# A nanobody against a YCII-related domain-containing protein

The binder covers a largely hydrophobic face of its target, a YCII-related domain-containing protein, where strands and their neighboring loops present aliphatic side chains, aromatic rings and prolines. Every structure and effect described here is computed, not measured.

Target sequence: METLYVVQSFHEVDGAVLPEKPVLHGMEEFARQRGEQLATQCEGVLVYAQGADTDRGEYSDPVILAKYGRVPDLQQQSLCDCF

Starting nanobody: QVQLVESGGGLVQPGGSLRLSCAASGFTSSGLLVLTEGWFRQAPGQGLEAVAAILIAFGSTYYADSVKGRFTISRDNSKNTLYLQMNSLRAEDTAVYYCAAFAARLDGDLGITSYWGQGTLVTVSS

The predicted pose of the binder on its target:
């Protein structure tokens, strides 16, 4: 199991907010610092931790570390339509 | 080997519907974690435009204003397939549609690699 620290920025396009290409860090502290830095340049930034074990195909639930600005609804509605 | 295969494009009348599919394979076996998937389109003479995206870890979805309320992005995790349901199609939706995946390497560099399908043509015309 490896932990990835993901910095997901969002850009505004004609009133809508869309995710951009994410950035990875190996350490939480660097991801938090990068997220804070990007928050002055982007419409929104989401910083989260993701555990993954690709040999077993297992992935942890994400852990939100920080949110800045406009990060639209993170509720997992599309996953919930499996009931 | 990593592969994205699009299907479902075609000719449709205004007001009609189409469902695009993007079957993904080879990501897990290649040590890749897909973080973000999306649909992009390019109309003749225009640049590439983002249409819809999904954050895999959260299942959250995002849309360009031009398609909001008409298009729905979804994913079938058991089939590893991304969909775009396109309703109430208009002539301005005519474009080549591309699926894309942005994946992390888990066994080396902490870089993100972009993967793209070959594109599928959607034509909305009388």
């Amino acid at each position: 199991m490896e932990t990835l620290y993901v910095v997901q920025s969002f850009h505004e396009v004609d009133g809508a907010v869309l995710p951009e290409k994410p950035v990875l860090h190996g350490m939480e502290e660097f991801a938090r610092q990068r997220g804070e830095q990007l928050a002055t340049q982007c419409e929104g930034v989401l910083v989260y931790a993701q555990g993954a074990d690709t040999d077993r195909g297992e992935y942890s639930d994400p852990v939100i570390l920080a949110k800045y600005g406009r990060v639209p609804d993170l509720q997992q509605q599309s996953l919930c339509d499996c009931f | 080997q990593v592969q994205l295969v699009e299907s479902g494009g075609g000719l449709v009348q205004p007001g009609g519907s189409l469902r695009l599919s993007c079957a993904a394979s080879g990501f897990t076996s290649s040590g890749l974690l897909v973080l973000t998937e999306g649909w992009f389109r390019q109309a003749p003479g225009q640049g590439l435009e983002a249409v819809a995206a999904i954050l895999i870890a959260f299942g959250s979805t995002y849309y360009a204003d031009s398609v909001k309320g008409r298009f729905t992005i979804s994913r079938d995790n058991s089939k590893n397939t991304l969909y775009l349901q396109m309703n109430s199609l208009r002539a301005e939706d005519t474009a080549v549609y591309y699926c894309a995946a942005f994946a992390a390497r888990l066994d080396g560099d902490l870089g993100i690699t972009s993967y793209w399908g070959q594109g599928t043509l959607v034509t909305v015309s009388s």

Numbering is sequential along each chain and follows no antibody scheme. CDR1, CDR2 and CDR3 are the nanobody's binding loops. All mutations are in the binder, and a script applies them to the best design so far.

## Contacts across the binding loops

L33R changes CDR1's Leu33, which rests against target Tyr59. In simulations of the complex, the variant is predicted to bind less favorably than the starting design. Arg33 keeps that contact and reaches target Leu4, but its charge finds no evident partner, which may explain the loss.

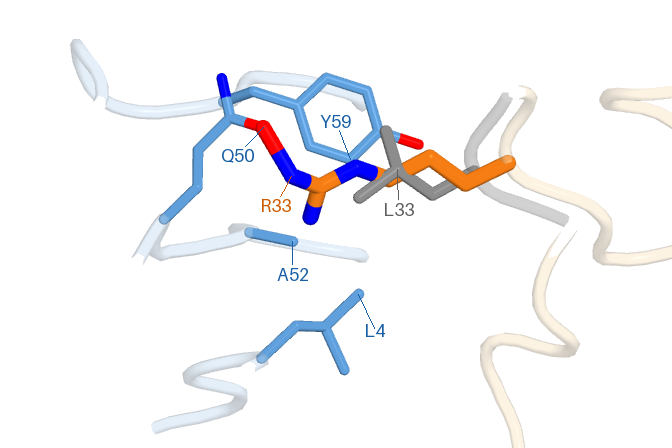
L33R beside target Leu4, Gln50, Ala52 and Tyr59, with the old side chain gray, the new one orange and target residues blue. Only one of the repeated predictions is pictured each time, with dashes for its possible hydrogen bonds; the text follows the consensus of the predictions, so the two can differ.

I54L and Y62W come together in CDR2, where Ile54 has no lasting target contact and Tyr62 lies against target Phe10, Pro19 and Pro72. By the calculation, the pair appears to compromise binding severely. The variant cannot be placed reliably on the target, so this design does not show which mutation is responsible.

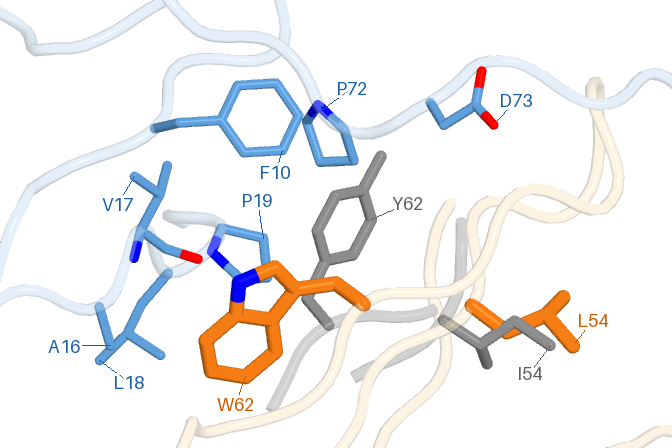
Y62W and I54L, with target residues including Phe10, Pro19 and Pro72.

F102Y adds a hydroxyl to CDR3's Phe102, whose ring meets target Lys21 and Pro22. The prediction flags a possible affinity gain, and F102Y is carried forward. Tyr102 touches the same residues, so the contacts do not explain the improvement.

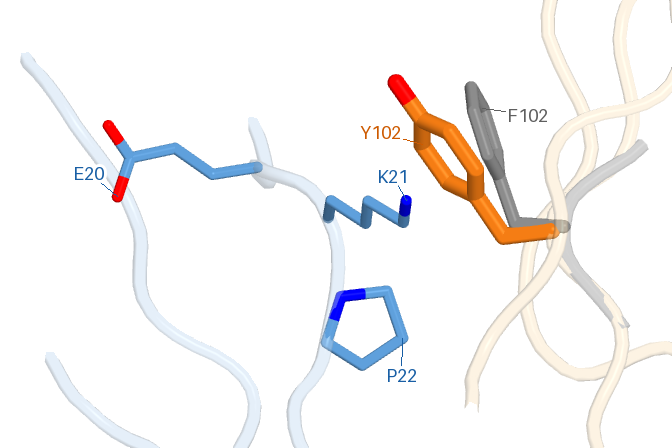
F102Y beside target Glu20, Lys21 and Pro22.

## The CDR2 aromatics and the middle of CDR3

The next design pairs F58Y with L106F. CDR2's Phe58 sits among target Leu46, Tyr48, Pro62, Ile64 and Leu74, while CDR3's Leu106 touches target Leu4, Ala52 and Thr54. The variant is predicted to bind much worse. Tyr58 loses target Leu74, and Phe106 adds target Glu2. A hydroxyl may be costly in that hydrophobic pocket, or the new CDR3 ring may fit poorly; the effects are not separated.

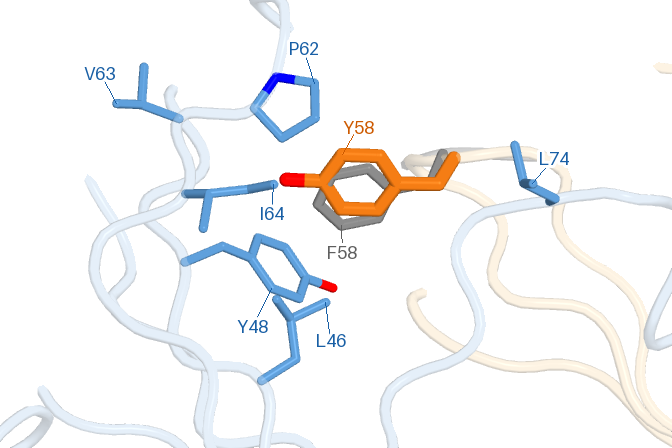
F58Y among target Leu46, Tyr48, Pro62, Ile64 and Leu74.

L106A shortens the same binder leucine beside target Leu4, Ala52 and Thr54. With this mutation present, the binder's grip is expected to hold about steady, and Leu106 stays. Ala106 only grazes those residues, which suggests that the leucine's packing contributes little overall.

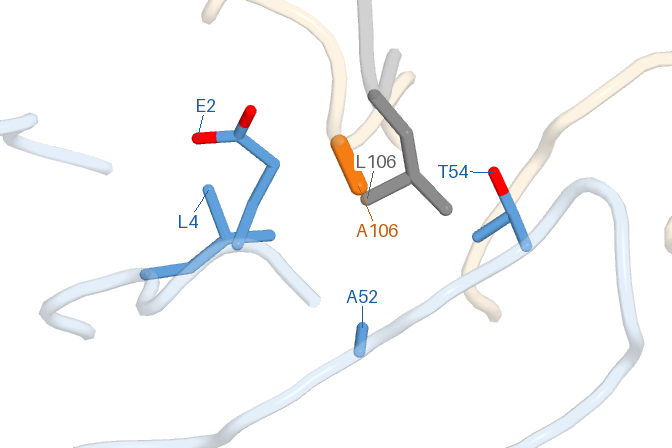
L106A beside target Glu2, Leu4, Ala52 and Thr54.

Y62W now comes alone. In the best design so far, Tyr62 contacts target Phe10, Leu18, Pro19 and Pro72 and hydrogen-bonds to the backbone of that last proline. In simulations, the variant is predicted to bind far less favorably. Trp62 retains most of the packing but loses target Leu18 and the hydrogen bond. The site probably suits tyrosine's size and hydroxyl, and Y62W could be enough to account for the earlier loss alongside I54L.

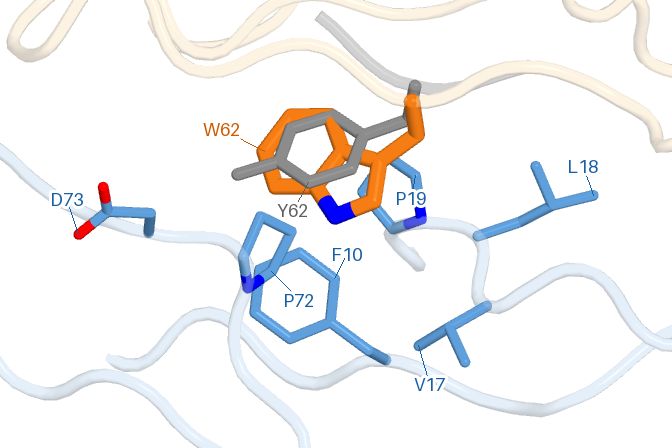
Y62W with target Phe10, Leu18, Pro19 and Pro72.

T28S and A104V alter CDR1's Thr28, which brushes target Thr54 and Tyr59, and CDR3's Ala104, which touches target Leu24. As modelled, the pair appears to weaken binding. Ser28 makes no persistent contact, Val104 still meets target Leu24, and binder Leu106 loses target Ala52. The branched valine may nudge CDR3, though either mutation could be the cause.

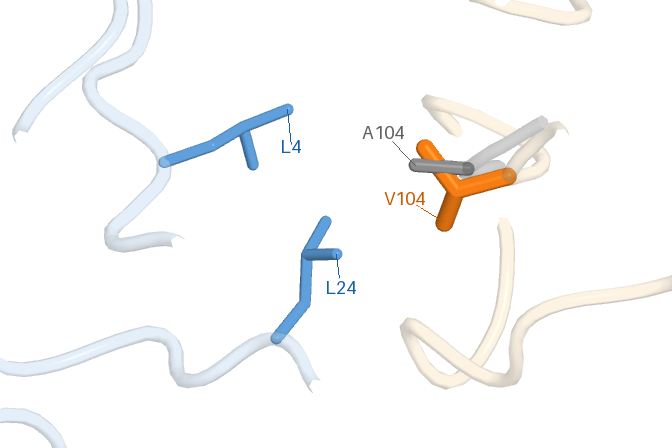
A104V beside target Leu4 and Leu24.

## CDR2 over the target's strands

L55D and T61S both fall in CDR2. Leu55 lies against target Gln8 and Pro19, and Thr61 skims target Asp73. The prediction flags a possible large affinity loss, and no dependable bound arrangement emerges. Burying aspartate's charge in place of leucine is a plausible cause, but T61S may contribute.

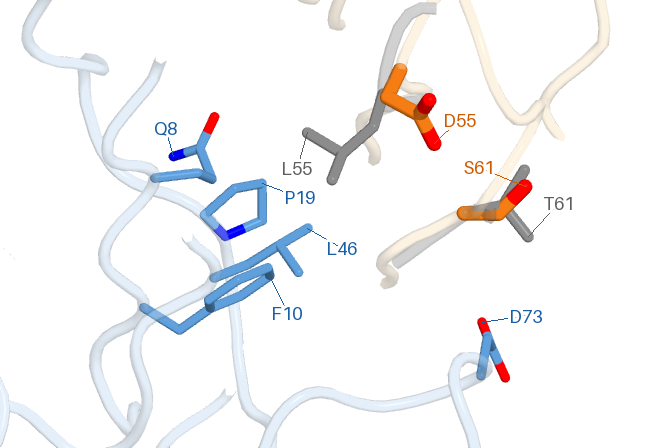
L55D and T61S laid onto the earlier design's pose, with target Gln8, Phe10, Pro19, Leu46 and Asp73.

L55N with F58V changes that same leucine and the binder phenylalanine in the pocket around target Leu46 and Tyr48. The variant is predicted to bind much worse. Its position on the target is uncertain, leaving no contacts to interpret. Both mutations remove hydrophobic surface, which probably weakens CDR2's modelled hold.

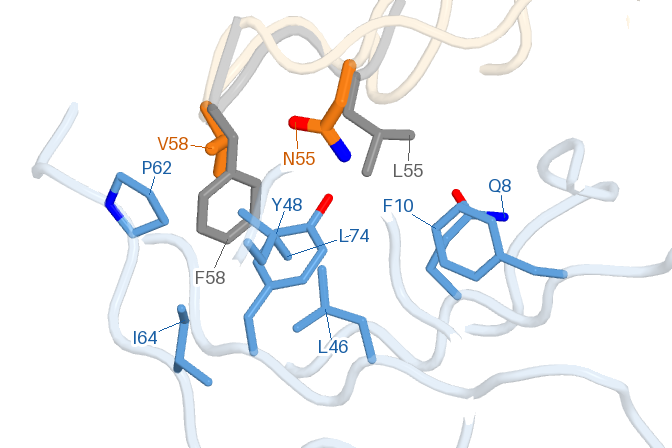
F58V and L55N laid onto the earlier design's pose, with target residues including Gln8, Leu46, Tyr48 and Ile64.

## Around target Lys21 to Gly26

L110V trims CDR3's Leu110, which lies on target His25 and Gly26. With valine in place, the modelled hold stays about the same, and the mutation is not kept. Val110 touches target Leu24 instead, so one modest contact may simply replace another.

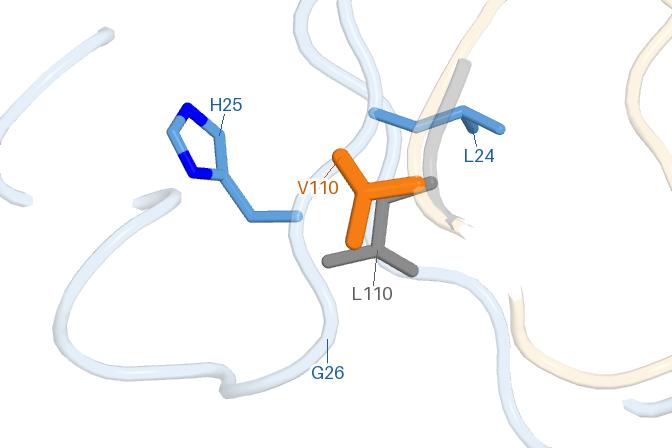
L110V beside target Leu24, His25 and Gly26.

S60T and Y102R change CDR2's Ser60, in faint contact with target Asp73, and CDR3's Tyr102, against target Lys21 and Pro22. In simulations, this variant is expected to bind far less favorably than the best design so far. Thr60 meets target Asp73 and Leu74, Arg102 loses target Pro22, and binder Thr36 loses its hydrogen bond to target Gln8. Trading a ring for a positive charge beside a lysine is a likely cost, although Y102R is not tested alone.

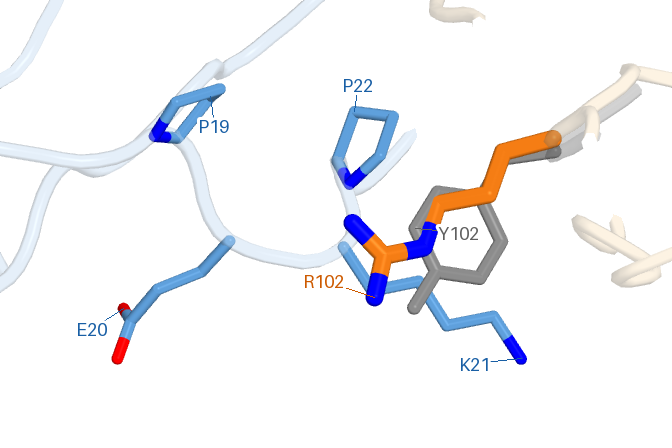
Y102R with target Pro19, Glu20, Lys21 and Pro22.

L35D replaces CDR1's Leu35, which nestles against target Val6 and Pro22. By the calculation, it appears to compromise binding severely. The complex has no trustworthy arrangement, probably because a carboxylate would have to shed its water against nonpolar side chains that offer nothing in return.

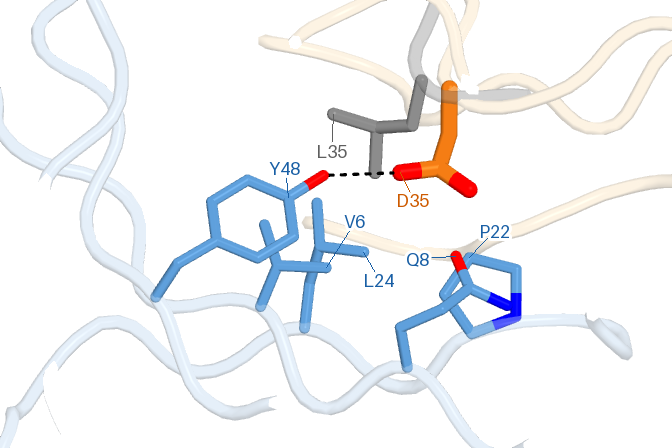
L35D with target Val6, Gln8, Pro22, Leu24 and Tyr48.

## The pocket around target Tyr48

F58I changes only the binder ring that contacts target Leu46, Tyr48, Pro62, Ile64 and Leu74. The prediction flags a possible affinity loss. Ile58 retains just target Tyr48 and Pro62. Hydrophobic character alone seems insufficient here, since the smaller, branched side chain does not span the pocket as phenylalanine does.

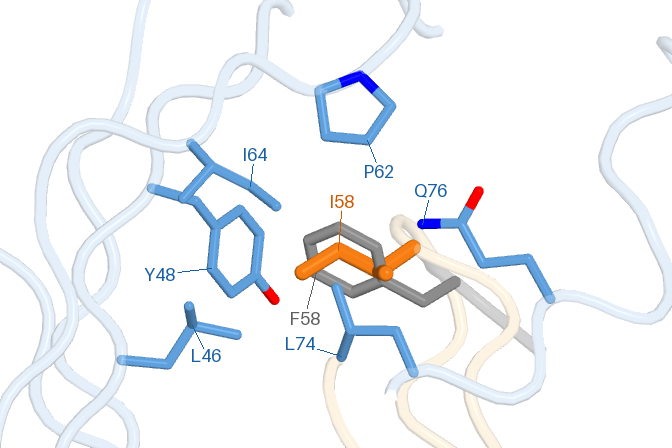
F58I among target Leu46, Tyr48, Pro62, Ile64 and Leu74.

## Along target Pro19 to Leu24

T36L and S114D change CDR1's Thr36, hydrogen-bonded to target Gln8, and CDR3's Ser114, which just reaches target Lys21. The variant is predicted to bind better, and both mutations are carried forward. Leu36 gives up the hydrogen bond and covers target Pro19, which binder Leu55 no longer touches. Asp114 still only grazes the lysine. Added hydrophobic packing, charge attraction or both may supply the gain.

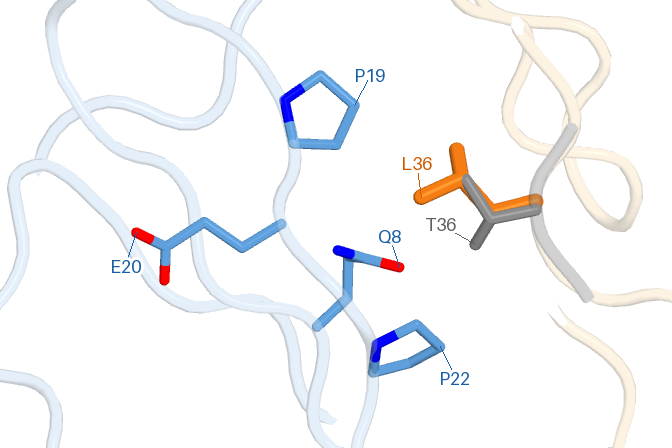
T36L with target Gln8, Pro19, Glu20 and Pro22.

D114E lengthens the binder's new aspartate, at the edge of contact with target Lys21. With glutamate present, the grip is expected to remain much the same, so Asp114 stays. Glu114 does form a salt bridge with the lysine, but the cost of ordering flexible side chains and displacing water may cancel its benefit.

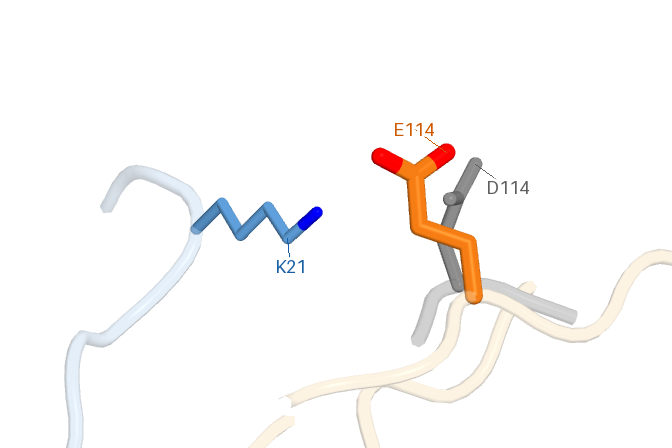
D114E beside target Lys21.

S30L comes with I112V. CDR1's Ser30 has no regular target contact, while CDR3's Ile112 lies along target Lys21, Pro22, Val23 and Leu24 and makes a backbone hydrogen bond to that lysine. In simulations, the variant is predicted to bind more favorably, and both mutations are kept. Leu30 finds no steady partner, and Val112 keeps the hydrogen bond but loses target Leu24, as does binder Ala104. Binder Leu36 gains target Pro22, and binder Leu110 gains target Leu4. The loops may settle more comfortably, but neither mutation can be credited alone.

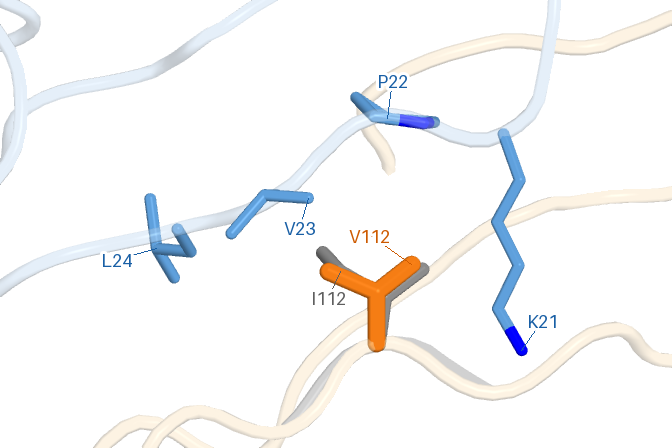
I112V along target Lys21, Pro22, Val23 and Leu24.

## The whole interface

The best design overall carries S30L, T36L, F102Y, I112V and S114D. It is predicted to bind far better than the start, and its confidently modelled interface now includes a salt bridge from binder Asp114 to target Lys21.

Final nanobody: QVQLVESGGGLVQPGGSLRLSCAASGFTSLGLLVLLEGWFRQAPGQGLEAVAAILIAFGSTYYADSVKGRFTISRDNSKNTLYLQMNSLRAEDTAVYYCAAYAARLDGDLGVTDYWGQGTLVTVSS

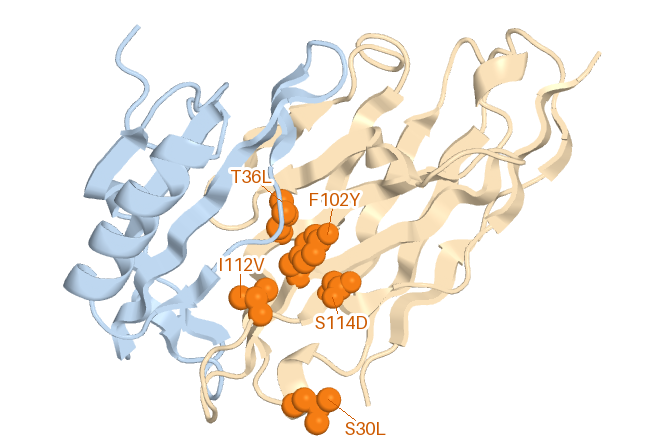
The final complex, with the target pale blue, the binder pale orange and side chains that differ from the start as orange spheres.

The predictions favor a binder built around particular aromatic side chains: phenylalanine at 58 for the pocket around target Tyr48, tyrosine at 62 against target Phe10, Pro19 and Pro72, and tyrosine at 102 against target Lys21 and Pro22. Between these rings, they favor leucine at binder position 35 and, on evidence from paired mutations, at 36 and 55. Binder Val112 and Asp114 beside target Lys21 also have support only from pairs, as does binder Leu30. Binder positions 106 and 110 tolerate the smaller side chains tried.

The predictions disfavor aspartate at binder position 35, arginine at 33, isoleucine at 58 and tryptophan at 62. Less certainly, they argue against polar residues at 55, tyrosine or valine at 58, arginine at 102 and extra bulk at 104 or 106. Overall, they favor a closely fitted hydrophobic center, with charge placed where the target offers an opposite one.